# Minibinder design against a Chloroflexota nucleotidyltransferase domain-containing protein

Target sequence: MEHLQPNERLAVSRFVELLRRYYPERVQQTILFGSKARGDSRPWSDIDILIVVDRDDWRLSHAISDLAADVSLEYDVQIGPRVIGRERWERMKQRSFGLYRNVATEGIPLTQ

Starting binder: DDARRERAGEIARAIVKRVMRPILRRARRKVKRAGRGNRRPYRAFRRTFRAVHLVKNYLLNIIDEIFEAQ

A model of the two together, with the target as the first chain:
Amino acid sequence: MEHLQPNERLAVSRFVELLRRYYPERVQQTILFGSKARGDSRPWSDIDILIVVDRDDWRLSHAISDLAADVSLEYDVQIGPRVIGRERWERMKQRSFGLYRNVATEGIPLTQ
Amino acid sequence: DDARRERAGEIARAIVKRVMRPILRRARRKVKRAGRGNRRPYRAFRRTFRAVHLVKNYLLNIIDEIFEAQ
Repeated sequence: MEHLQPNERLAVSRFVELLRRYYPERVQQTILFGSKARGDSRPWSDIDILIVVDRDDWRLSHAISDLAADVSLEYDVQIGPRVIGRERWERMKQRSFGLYRNVATEGIPLTQ
Repeated sequence: DDARRERAGEIARAIVKRVMRPILRRARRKVKRAGRGNRRPYRAFRRTFRAVHLVKNYLLNIIDEIFEAQ
């Protein structure tokens, strides 16, 4: 997380904490990716975070988006949540989708 | 091919940034102007935030699906 500003690091930590608090059994991976992970971001670039959940569930996806919105407002940042079910993420790996390759190459696991 | 897929992805993300981010920025300003405790602009921000990211993810997913055989 060396490419994040201090408020961005606090925001990411808070978002991960909320995911762990509210969905500890549903959220399986959280990974920073994109320009913030690569270090080539601009001010106000999204903080792209992949959230792999046990299964695709639109209600859970909306709830995670609401958490990201709350943190983004609180810390004055732009979290870009990408929520994907485990089975779909595995299929993207097997088919070598661009998103999977980018995350595999540049992704930074977000664990507490 | 991979180069065209990467280019299409970059263009889509740039379009989302140029179109969707001003909408989010305006919604954020409304929350700040309304001050502490006003829940109406806050709820509107959540809805706008969700819509923007659904559109962004939809566009990027389509690009991956179109080019996944590459």

All structures and binding outcomes here are computed, not measured.

## 1. R5H and Y42L

R5H and Y42L yield a binder predicted to be about equivalent to the starting design, which stays the reference. Binder Tyr42 hydrogen-bonds to target Asp70 and rests against Leu73, while leucine only grazes both. His5 removes a positive charge near target Arg101, so a small gain may offset a small loss.

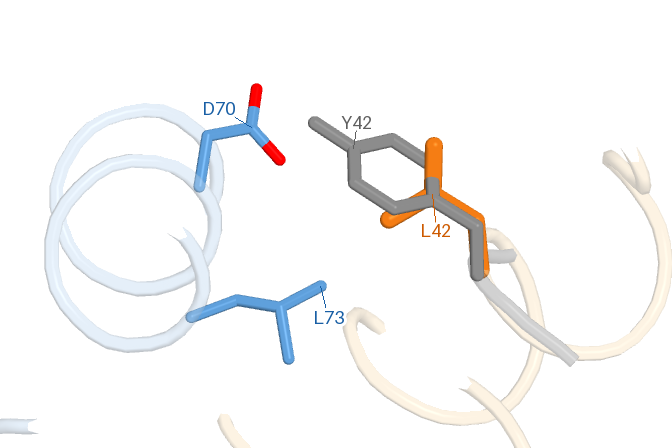
Y42L beside target Asp70 and Leu73, with the old side chain gray, the new one orange and target residues blue. Throughout, dashed lines are the polar contacts of just the one model drawn; the description keeps to bonds found in a majority of the models.

## 2. K56H and D64I

Bottom line on K56H and D64I: poorer predicted binding. Binder Lys56, on helix 2, forms salt bridges with target Asp46 and Asp48, which the shorter, mostly neutral histidine loses. Ile64 trades hydrogen bonds to the backbone of target Gly98 and Leu99 for contact with Arg88 and Met92, and the pose shifts. Either polar loss could be responsible.

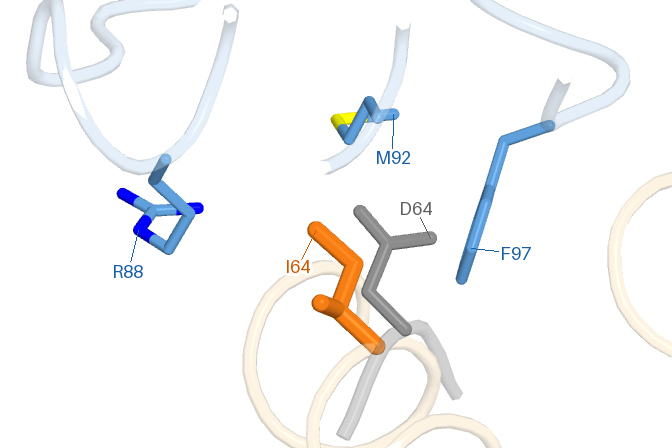
D64I with target Arg88, Met92 and Phe97, the old binder overlaid on the new pose.

## 3. F49I and N57E

Introducing F49I and N57E sharply decreases predicted affinity. The ring of binder Phe49 covers target Ala68, Ala69 and Pro81, whereas isoleucine reaches only Ala69. Glu57 loses asparagine's hydrogen bond to the target's Pro81 backbone and bonds to Val83 instead. The binder moves, suggesting that one or both original residues hold helix 2 in place.

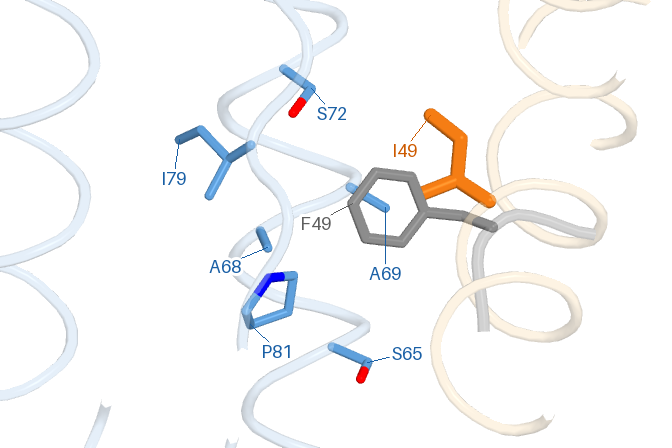
F49I among target residues including Ala68, Ala69 and Pro81.

## 4. R5Y, L24Y and N57L

The short version for R5Y, L24Y and N57L: likely worse binding. On helix 1, Tyr5 lies against target Phe97 and Gly98 and hydrogen-bonds to the Leu99 backbone, while Tyr24 meets target Gln78. Leu57 still touches target Arg82, but its side chain cannot bond to the Pro81 backbone. That loss may outweigh the added contacts.

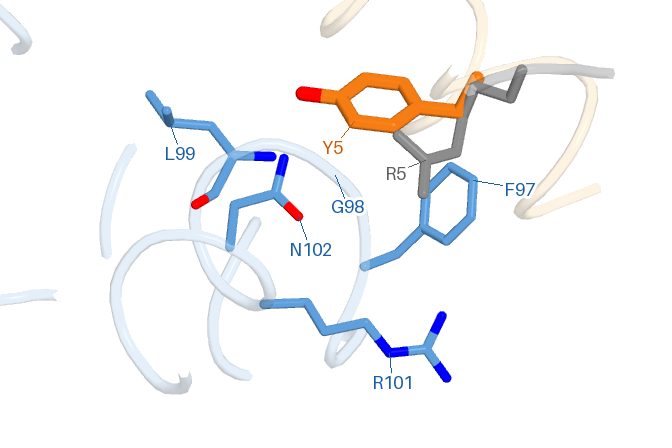
R5Y near target Phe97, Gly98, Leu99 and Arg101.

## 5. R28N and R46H

R28N and R46H yield a looser binder in the prediction. Asn28 gives up arginine's salt bridge to target Asp76 and its hydrogen bonds to Ser72, Val77 and Gln78. His46 hydrogen-bonds to target Asp70, but lacks arginine's salt bridges to Asp66 and Asp70. That acidic pair plausibly prefers a long, positive side chain.

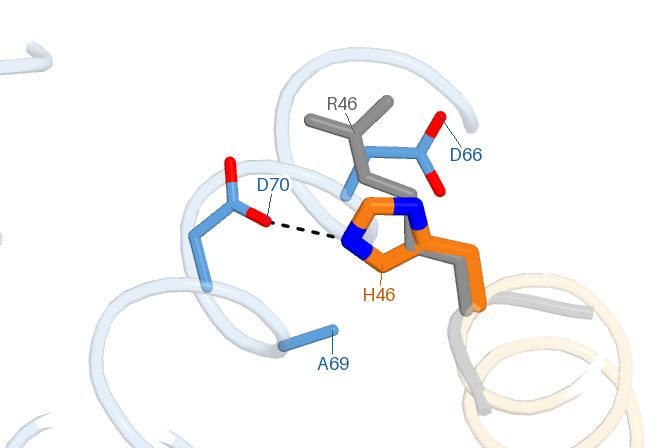
R46H with target Asp66, Ala69 and Asp70.

## 6. F49E and N57K

Bottom line on F49E and N57K: far poorer predicted binding. The variant cannot be placed reliably on the target, so its contacts are unknown. Glutamate at binder position 49 would bring a charge to a nonpolar patch, and lysine at 57 would replace a compact backbone-binding amide.

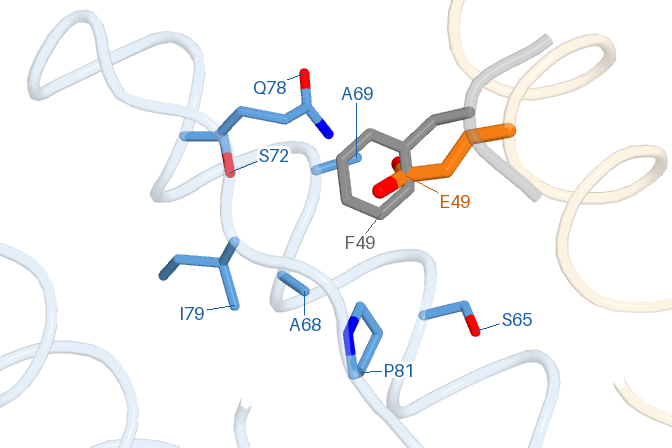
F49E with target residues including Ala68, Ala69 and Pro81.

## 7. R28A and A69P

Introducing R28A and A69P increases predicted affinity, and this variant becomes the reference. Ala28 drops arginine's whole polar network and only brushes target Leu73, so that network appears dispensable. In the binder's terminal loop, Pro69 adds contact with target Ser96 and may stiffen the chain. Neither mutation is tested alone.

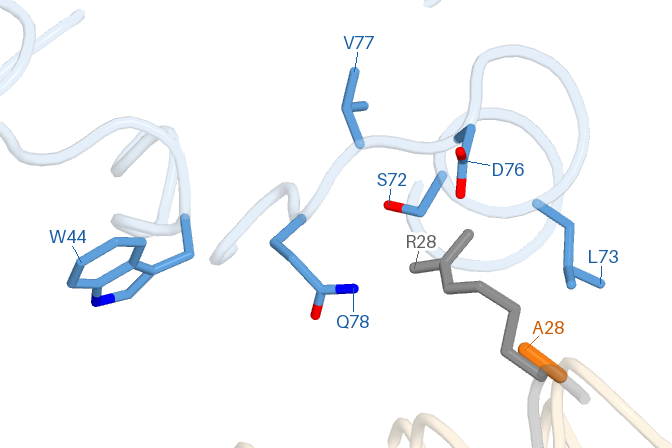
R28A near target Ser72, Leu73, Asp76, Val77 and Gln78.

## 8. K17F and E68R

The short version for K17F and E68R: likely better binding. Both enter the reference. Binder Lys17 hardly reaches target Trp44, while phenylalanine settles against it, a natural pairing of aromatic rings. Arg68 keeps contact with target Phe97 but forfeits glutamate's salt bridge to Arg95, making Phe17 the more plausible source of the gain.

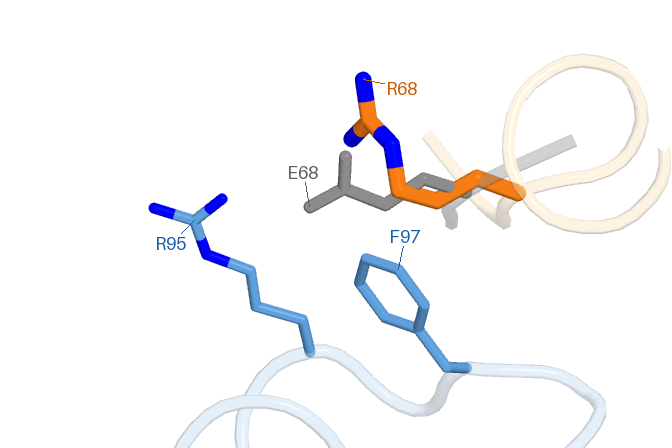
E68R beside target Arg95 and Phe97.

## 9. R13H, R21G and N61D

R13H, R21G and N61D yield a binder expected to be looser than the reference. His13 loses a salt bridge to target Asp48. Gly21 loses one to target Asp46, plus a hydrogen bond to the Trp44 backbone, and may destabilize helix 1. Asp61 turns a hydrogen bond with target Arg82 into a salt bridge, apparently too little compensation.

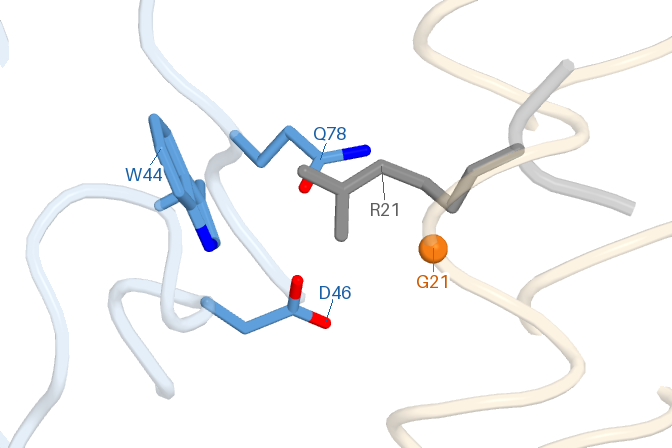
R21G near target Trp44, Asp46 and Gln78.

## 10. E6F, R21K and L60F

Bottom line on E6F, R21K and L60F: poorer computed binding. Lys21 preserves the salt bridge to target Asp46 and bonds to Gln78, but misses the Trp44 backbone, so charge may be only part of arginine's role. Neither new phenylalanine finds a stable partner, and Phe6 sacrifices glutamate's hydrogen bond to target Asn102.

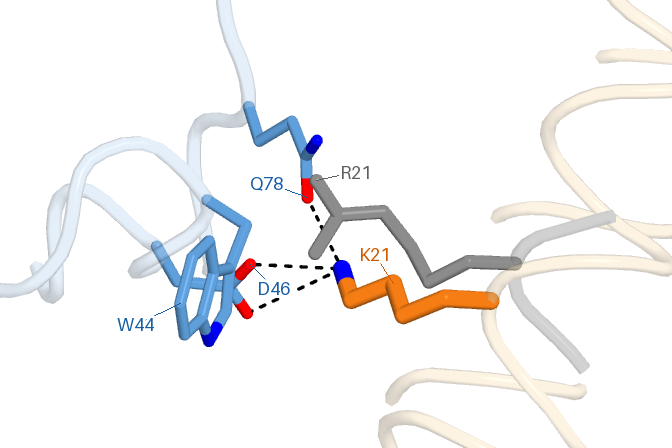
R21K near target Trp44, Asp46 and Gln78.

## 11. R13H and K32R

Introducing R13H and K32R decreases predicted affinity. Binder Arg32 makes a salt bridge to target Asp76 and a hydrogen bond to the Leu73 backbone, where lysine only skims them. However, His13 again loses target Asp48, and the binder's Arg21 parts from target Asp46. Holding these two aspartates seems to matter more.

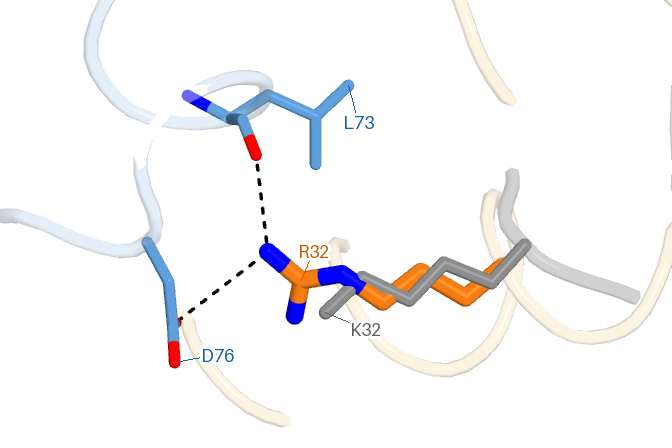
K32R with target Leu73 and Asp76.

## 12. E6H and A28I

The short version for E6H and A28I: likely much worse binding. His6 loses the hydrogen bond to target Asn102, and nearby binder Asp2 loses its salt bridge to target Arg101. Ile28, like alanine, scarcely meets target Leu73. The start of helix 1 seems to loosen, though the contacts do not fully explain so large a drop.

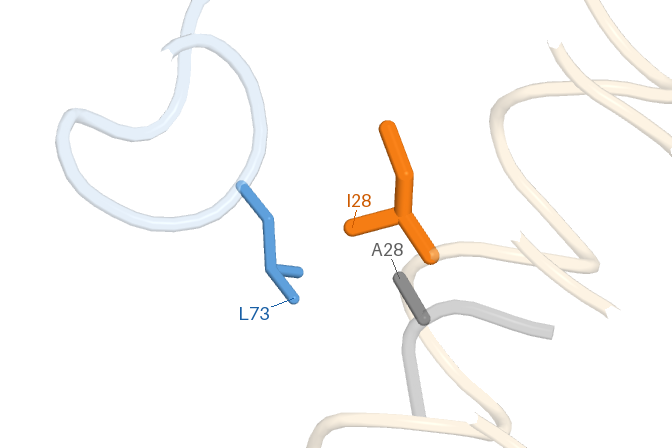
A28I beside target Leu73.

## 13. F17Y, R50P and L60R

F17Y, R50P and L60R yield a looser modelled complex. Pro50 removes arginine's salt bridge to target Asp66 and its contact with His62, and proline probably distorts helix 2. Tyr17 has only a glancing contact with target Trp44, and Arg60 gains little from target Asp48 or Arg82.

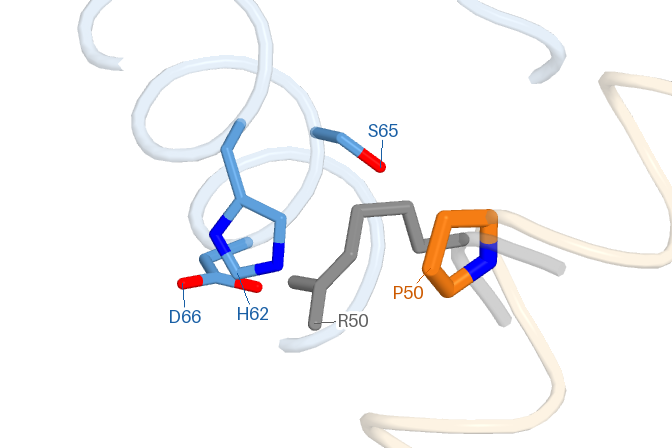
R50P near target His62, Ser65 and Asp66.

## 14. R46Y and N57D

Bottom line on R46Y and N57D: far poorer predicted binding. Tyr46 replaces the salt bridge to target Asp70 with a hydrogen bond. Asp57 gains a salt bridge to target Arg82 but loses the bond to the Pro81 backbone, consistent with a carboxylate lacking asparagine's hydrogen-bond donor. Complementary charge alone appears insufficient here.

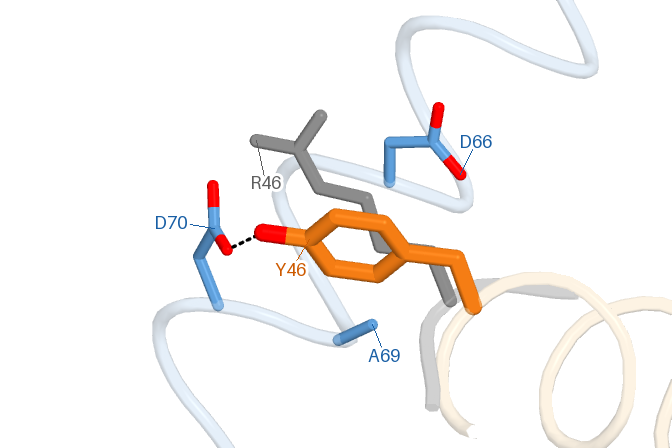
R46Y with target Asp66, Ala69 and Asp70.

## 15. F49T and R68E

Introducing F49T and R68E greatly decreases expected affinity. Thr49 retains target Ala69 but leaves Ala68, Ser72 and Pro81, and the pose shifts. Glu68 touches target Phe97 and bonds to the Gly98 backbone. Because it merely restores the starting residue, losing the ring at 49 is the likelier cause.

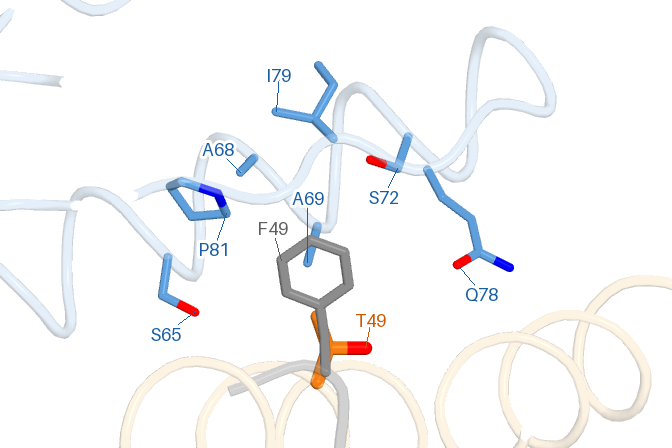
F49T among target residues including Ala68, Ala69, Ser72 and Pro81.

## 16. R5K, F17L and R68I

The short version for R5K, F17L and R68I: likely much worse binding. Lys5 loses arginine's contacts with target Gly98 and Asn102, Leu17 leaves target Trp44, and Ile68 leaves target Phe97. These smaller side chains seem unable to reach their partners, weakening three sites at once.

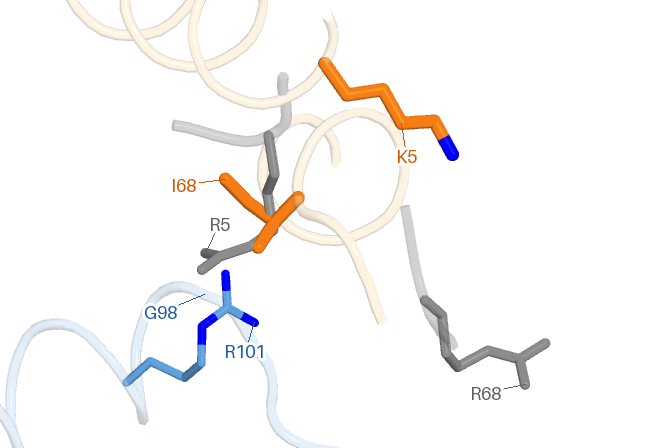
R5K and R68I near target Gly98 and Arg101, the old binder overlaid on the new pose.

## 17. R5Y, F45Y and R68E

R5Y, F45Y and R68E yield a binder predicted to be tighter, and it becomes the reference. Tyr5 rests on target Gly98 and bonds to the Leu99 backbone, without arginine's like charge near Arg101. Tyr45 keeps phenylalanine's contacts with target Ala69 and Leu73 and adds a hydrogen bond to the Ala69 backbone. Glu68 restores the salt bridge to target Arg95.

All three may contribute. R5Y also appears in variant 4, whose setback may therefore come from its other mutations.

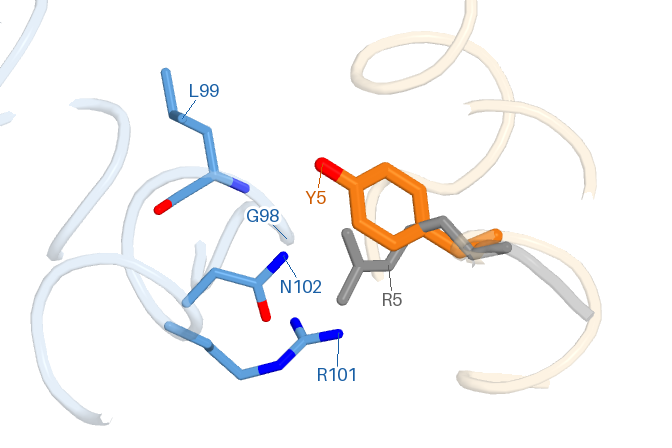
R5Y near target Gly98, Leu99, Arg101 and Asn102.

## 18. F17W and K56H

Bottom line on F17W and K56H: poorer predicted binding, so the reference stands. The bulkier Trp17 lies against target Asp46 instead of Trp44. His56 again gives up the salt bridges to target Asp46 and Asp48. Both swaps plausibly hurt.

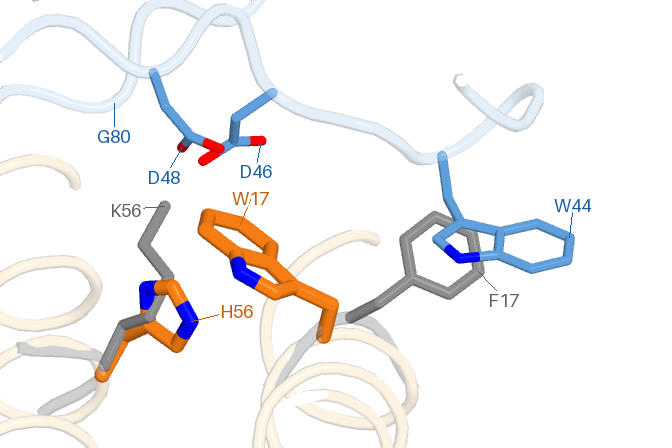
F17W and K56H near target Trp44, Asp46 and Asp48.

## Final design

The best design is variant 17: DDARYERAGEIARAIVFRVMRPILRRAARKVKRAGRGNRRPYRAYRRTFRAVHLVKNYLLNIIDEIFEPQ

It carries R5Y, K17F, R28A, F45Y and A69P. It is predicted to bind far better than the start, with a confidently modelled interface.

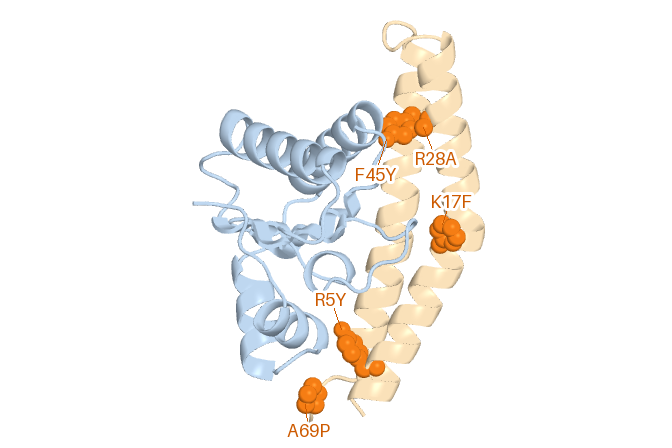
The final complex, with the target pale blue, the binder pale orange and side chains that differ from the start as orange spheres.

## What this target wants

Since mutations are always combined, individual preferences are inferences. On helix 2, the predictions favor Phe49 over target Ala68, Ala69 and Pro81, and Asn57 bonded to the target's Pro81 backbone. Every variant replacing either fares worse.

They also favor long, positive side chains facing the target's aspartates: binder Arg46 and Arg50 at Asp66 and Asp70, and binder Arg13, Arg21 and Lys56 around Asp46 and Asp48. Phe17 suits target Trp44, while Tyr5 and Tyr45 combine ring contact with hydrogen bonds to the target backbone. Toward the target's 95–102 segment, the favored binder keeps acidic residues at 2, 6, 64 and 68, plus Pro69. Alanine suffices at binder position 28.

The predictions disfavor smaller or charged replacements for the binder's Phe49, histidine in place of its salt-bridging residues, glycine or proline within its helices, and trading Asn57's backbone hydrogen bond for a salt bridge.